The target is the acyl-CoA thioester hydrolase YbgC. Its binding site combines a helix, a β-strand available for backbone pairing, and neighbouring loops. A 65-residue minibinder meets this site mainly through its first helix and third strand.

Target sequence: MVHTFPVRVYYEDTDMGGIVYHANYLRYIERARSDWVRNLGNDQNAMRDAGLIWVVQRVEADYLASAKYDDELLIETEVLKLSPARLTMGQLVKRGDTALFRAKVTAVCVQAETGRPTRLPAEIRALM

Starting binder sequence: PERKIREIYDYVYEEYGKKGDNPMEVKVKVEQKGDILKITMDFSWIKNGIPRPFTIIFELLVSMS

The two are predicted to dock like this:
């Protein structure tokens, strides 16, 4: 199942020519991941209160085409690989049917105090 | 590629590295295969005594036209 998250480009995301900075695609896909886990029932505030946090360990990104001011983007997120301790997601940023940016993101859940990896939340593991 | 590397570095620094106990470090590896430039950025910092490694890998088309 593919999660979708809409983003409109504003000037604060762009250089002087209205072209989105490469780094801002990382911000867009982070927001999409956050929305995705929330929709699955993952309460990140409750996790933090329990001493658990999400950590992104790796992003593999392809910059395919530029986004510009006032573009309406759609960010797709899907699970590529899942184990009890590690989640790999595929994310795609589109304008209409045009792919602009693709990423493979690897995330783990850790104890905030020690940095030690833990099992992924149950609502994520249930996707297995 | 230098401008894009700088953008990514600044993002990681602003979001994560500046909050750390130590200055953020990065190791950058650039590999070219044909018309594709593969850039690996291995970041590291320490926060609350805990090492925080983070890797970003991205590919750019080398302009030949």

However plausible they look, all structures and binding effects here are computed predictions, not measurements.

## Variant 1: Y11E

Problem: Is Y11E good or bad for predicted binding?

Solution: Bad, by a large margin. Binder Tyr11, in the first helix, rests against target Ala23, Leu26 and Arg27. With glutamate there, no reliable pose emerges, probably because a short, charged side chain covers this largely nonpolar patch poorly.

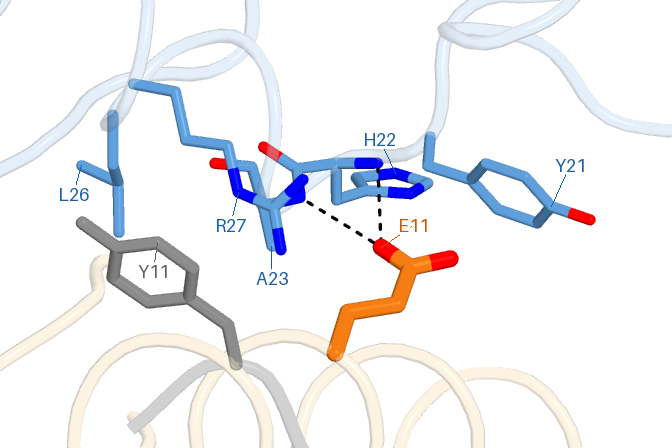
Y11E near target Ala23, Leu26 and Arg27, with the old side chain gray, the new one orange and target residues blue. Each close-up shows one of several predicted models, with close polar atoms joined by dashes; the text goes by what most predictions agree on, which may be fewer bonds.

## Variant 2: Y11Q, E15D, L60I

Problem: Assume Y11Q, E15D and L60I are introduced. Is binding predicted to drop?

Solution: Yes, it is predicted to drop, and the binder's placement becomes uncertain. The substitutions alter Tyr11's packing surface, shorten the acid that pairs with target Arg27, and reshape a strand residue that grazes target His22 and Tyr63. Their effects cannot be separated.

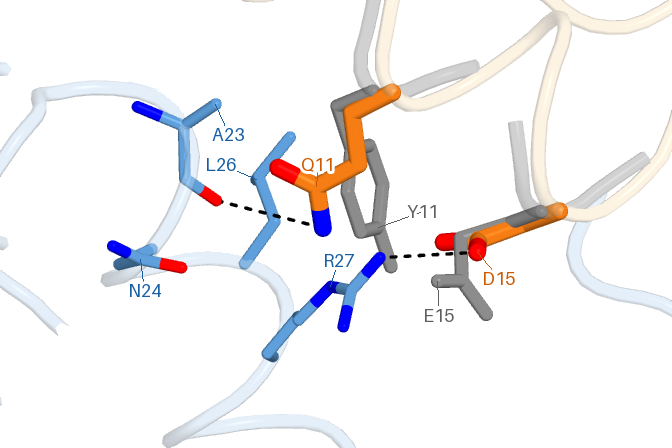
Y11Q and E15D near target Ala23, Leu26 and Arg27.

## Variant 3: E7S, Y11A, F58L

Problem: Do E7S, Y11A and F58L strengthen the binder's predicted hold?

Solution: No, predicted binding gets much weaker, with no dependable pose. In the running best, binder Glu7 lies against target Tyr21 and hydrogen-bonds to the His22 backbone, while binder Phe58 covers target Ala61 and Tyr63. Shrinking both along with Tyr11 plausibly removes too much contact surface.

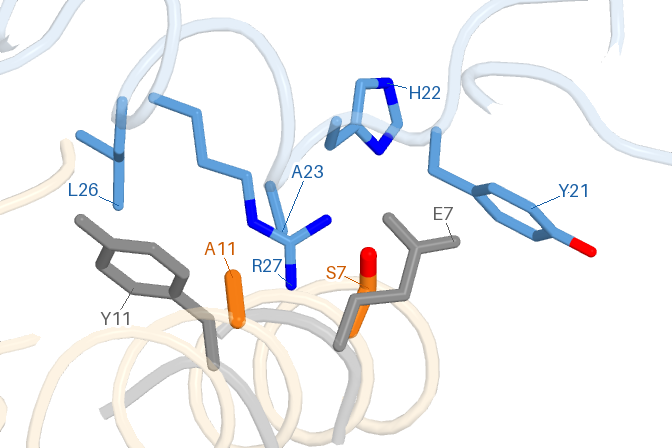
Y11A and E7S near target Tyr21, His22, Ala23 and Leu26.

## Variant 4: T55I

Problem: How would T55I change modelled engagement with the target?

Solution: It greatly weakens modelled engagement, leaving no clear pose. Binder Thr55, in the third strand, forms backbone hydrogen bonds with target Gln57 and Val59. Isoleucine has the same backbone groups, so these contacts do not explain the loss.

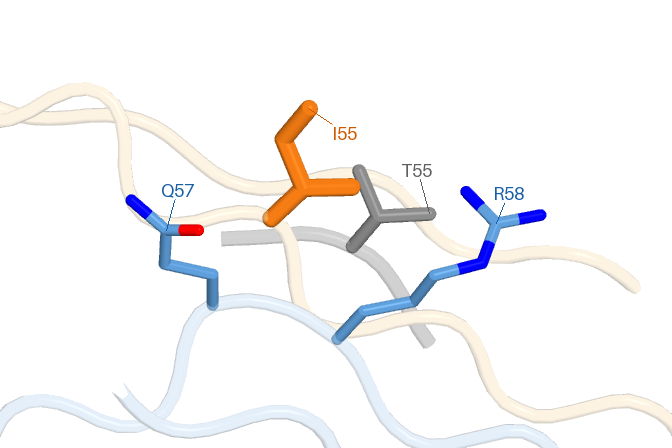
T55I laid onto the earlier design's pose, beside target Gln57 and Arg58.

## Variant 5: I56E

Problem: Good or bad for predicted binding: I56E?

Solution: Very bad. Binder Ile56 only brushes target Leu26 and Val59, yet the glutamate variant cannot be placed reliably. A charge may be costly beside these nonpolar residues, or may disturb the binder's own fold. The starting design remains the running best.

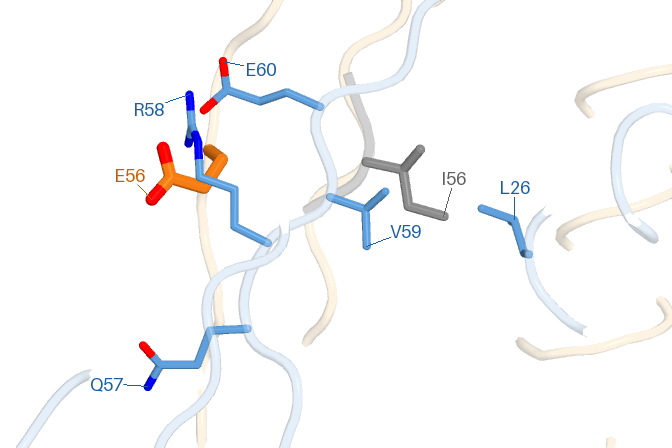
I56E laid onto the earlier design's pose, near target Leu26 and Val59.

## Variant 6: E15R

Problem: Assume E15R is introduced. Is binding predicted to drop?

Solution: No, it is predicted to rise. Binder Glu15, in the first helix, forms a salt bridge with target Arg27. Arginine instead leans on target Glu30 and pairs with its charge, suggesting that the longer side chain finds a better-placed partner. E15R is carried forward.

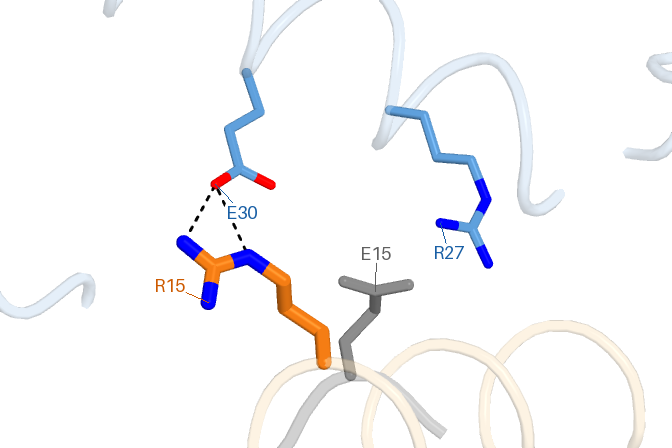
E15R with target Arg27 and Glu30.

## Variant 7: K4R

Problem: Does K4R strengthen how the binder is expected to hold the target?

Solution: Yes, it strengthens predicted binding. Binder Lys4 touches target His22; arginine keeps that contact and adds a hydrogen bond to it. Binder Glu59 also gains a backbone hydrogen bond with target Tyr63, so the benefit may not be purely local. K4R joins the running best.

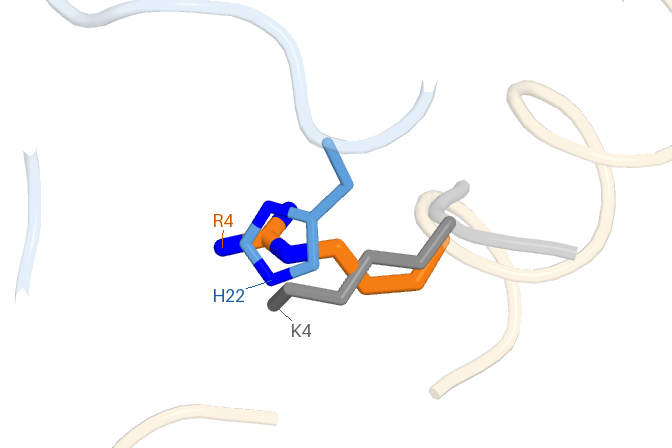
K4R beside target His22.

## Variant 8: I8R

Problem: How would I8R change predicted engagement?

Solution: It sharply weakens predicted engagement, and no trustworthy pose remains. Binder Ile8 sits against Ala23 on the target helix. That small nonpolar contact probably offers neither room for arginine nor compensation for its charge.

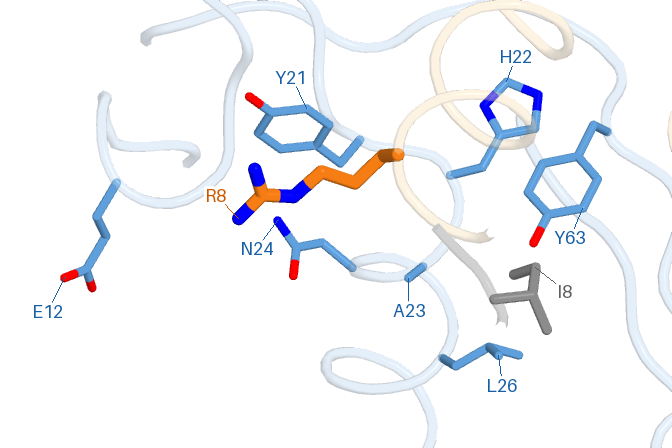
I8R laid onto the earlier design's pose, near target His22, Ala23 and Leu26.

## Variant 9: E7Q

Problem: Is E7Q good or bad for predicted binding?

Solution: Neither, and the running best stays. Like glutamate, binder Gln7 contacts target Tyr21 and hydrogen-bonds to the His22 backbone. Shape and hydrogen bonding seem to matter more here than charge.

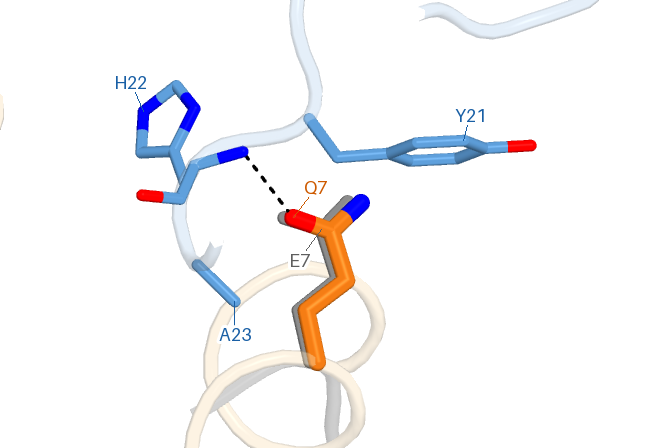
E7Q with target Tyr21, His22 and Ala23.

## Variant 10: R4V, E59R

Problem: Assume R4V and E59R are introduced. Is binding predicted to drop?

Solution: No, it is predicted to rise substantially. Binder Glu59 sits near the like charge of target Asp62, whereas Arg59 forms a salt bridge with it and preserves the backbone pairing. Binder Val4 still touches target His22, without the hydrogen bond.

Elsewhere, binder Glu7 gains a hydrogen bond to the target Ala23 backbone, and binder Met64 meets target Tyr63. Turning repulsion into attraction is a plausible contributor, but neither substitution is tested alone. Both are carried forward.

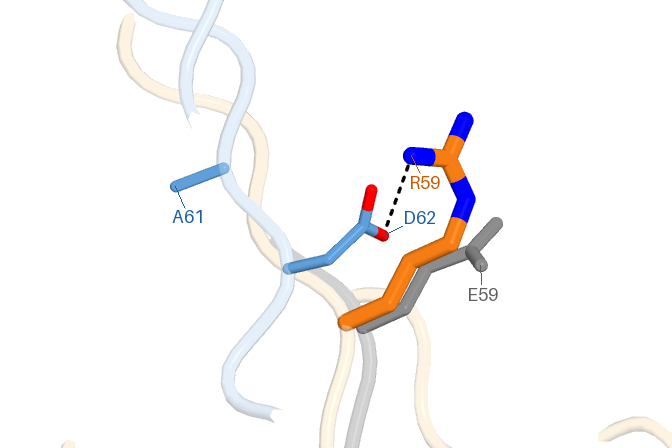
E59R beside target Ala61 and Asp62.

## Variant 11: Y11E, F58M, M64S

Problem: Do Y11E, F58M and M64S strengthen the predicted hold?

Solution: No, predicted binding gets weaker. Binder Glu11 forms a salt bridge with target Arg27 but lacks tyrosine's contacts with Leu26 and Glu30. Binder Met58 keeps target Tyr63 and loses Ala61, while Ser64, in a binder loop, lets go of target Tyr63, Leu64 and Ala65. The lost packing apparently outweighs the new charge pair.

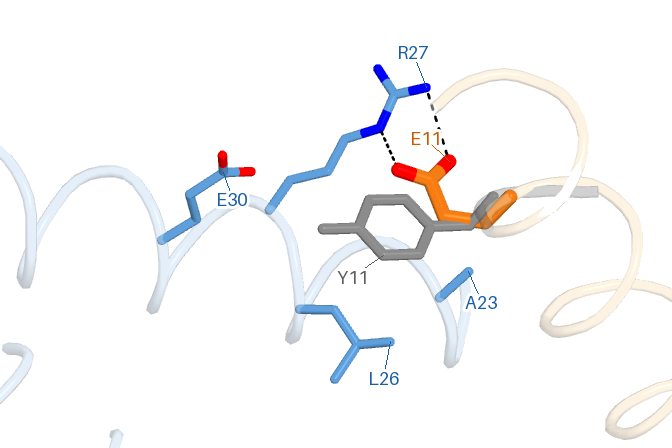
Y11E with target Ala23, Leu26, Arg27 and Glu30.

## Variant 12: I8F, Y11K, F54D

Problem: How would I8F, Y11K and F54D change modelled engagement?

Solution: They weaken it severely in the prediction, which gives no convincing pose. Binder Phe54 normally lies along target Val56 through Val59. Placing charges there and at binder position 11 may spoil nonpolar packing, and Phe8 may crowd target Ala23. No single cause is isolated.

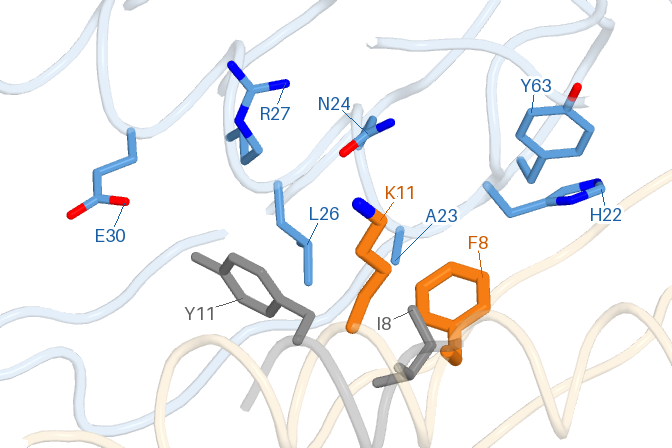
Y11K and I8F near target Ala23, Leu26, Arg27 and Glu30.

## Variant 13: Y11I

Problem: Good or bad for predicted binding: Y11I?

Solution: Neither, so Tyr11 stays. Binder Ile11 retains contact with target Ala23 and Arg27 but gives up Leu26 and the hydrogen bond to Glu30. Binder Phe58 trades target Ala61 for His22 and Phe101, and binder Met64 loses target Ala65. Hydrophobic bulk at position 11 appears sufficient without an aromatic ring.

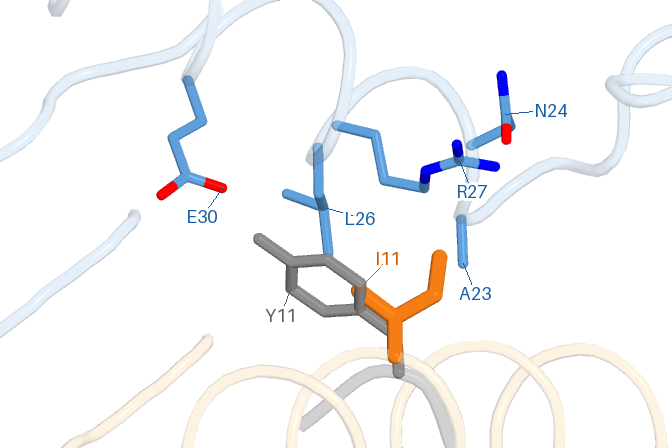
Y11I with target Ala23, Leu26, Arg27 and Glu30.

## Variant 14: F54L, F58L, L61P

Problem: Assume F54L, F58L and L61P are introduced. Is binding predicted to drop?

Solution: No, it is predicted to rise. The leucines touch less than the phenylalanines they replace: binder Leu54 keeps target Val56 and Gln57, and binder Leu58 keeps target Tyr63. Binder Pro61 grazes that tyrosine, where Leu61 has no lasting contact.

Meanwhile, binder Glu7 adds packing and a hydrogen bond with target His22, and binder Arg59 settles against target Asp62. The binder may simply seat better overall. All three substitutions are carried forward, with none credited individually.

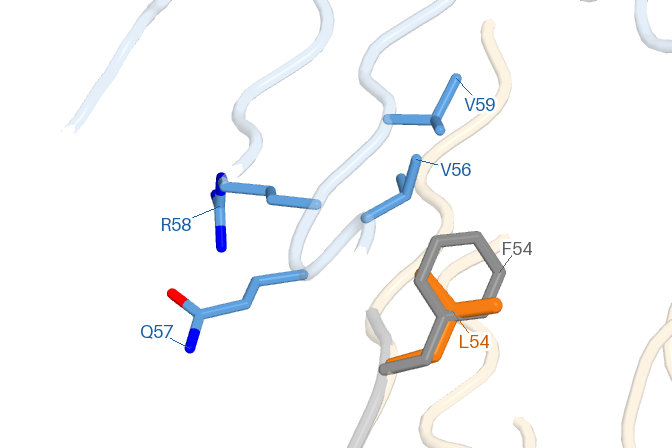
F54L beside target Val56, Gln57, Arg58 and Val59.

## Variant 15: I50P, P53I, L54V

Problem: Do I50P, P53I and L54V strengthen the binder's expected hold?

Solution: No, predicted binding gets far weaker. Binder Ile50 spans target loop residues Glu113, Thr114 and Gly115, but proline reaches only Gly115. Binder Val54 merely skims target Val56 and Gln57, and position 53 remains marginal.

Binder Glu7 and Met64 also lose contacts with target His22. New ones, from binder Glu14 to target Arg27 and binder Tyr16 to target Val55 and Val56, apparently fail to compensate.

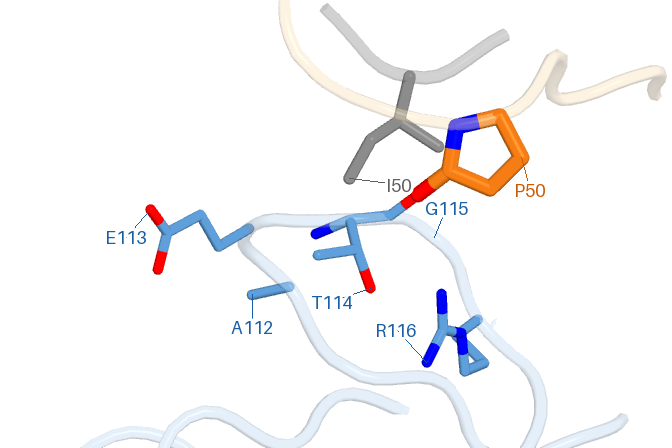
I50P beside target Glu113, Thr114 and Gly115.

## Variant 16: E7Q

Problem: How would E7Q change predicted engagement in the present running best?

Solution: It leaves predicted engagement about unchanged and is not kept. Binder Gln7 loses glutamate's additional packing and hydrogen bond with target His22, but retains Tyr21 and the bonds to the His22 and Ala23 backbone. Those retained contacts seem to be the important ones.

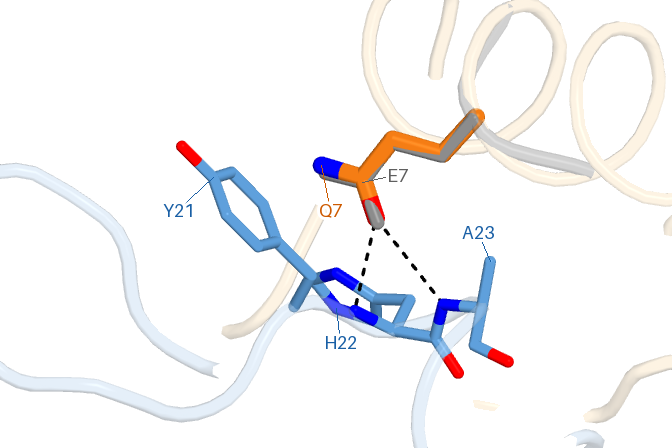
E7Q near target Tyr21, His22 and Ala23.

## What the target asks of a binder

The overall best is variant 14, predicted to bind far better than the start. It differs from the start by K4V, E15R, F54L, F58L, E59R and L61P.

Final sequence: PERVIREIYDYVYERYGKKGDNPMEVKVKVEQKGDILKITMDFSWIKNGIPRPLTIILRLPVSMS

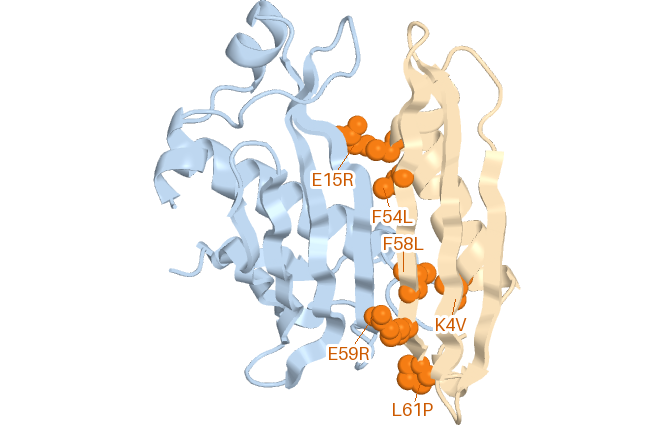
The final complex, with the target pale blue, the binder pale orange and side chains that differ from the start as orange spheres.

Along the target strand, the predictions favor backbone pairing from binder Thr55, Ile57 and Arg59 to target Gln57, Val59, Ala61 and Tyr63. A positive side chain at binder position 59 complements target Glu60 and Asp62. Nonpolar binder residues surround this pairing: Ile50 on the target's Glu113–Gly115 loop, Leu54 on Val56, Ile56 on Val59, and Leu58, Leu60 and Met64 on Tyr63.

Along the binder's helix, they favor glutamate or glutamine at position 7, isoleucine at 8, a sizeable hydrophobic residue such as tyrosine or isoleucine at 11, and arginine at 15 facing target Glu30. Binder position 4 accommodates valine or arginine against target His22, and binder Arg3 pairs with target Asp15.

The predictions argue against the charged replacements tried at binder positions 8, 11 and 56, and against isoleucine at 55. Less certainly, because the substitutions come in groups, they disfavor an acid at 54 or 59 and side chains too short to maintain packing at 50, 54 and 64.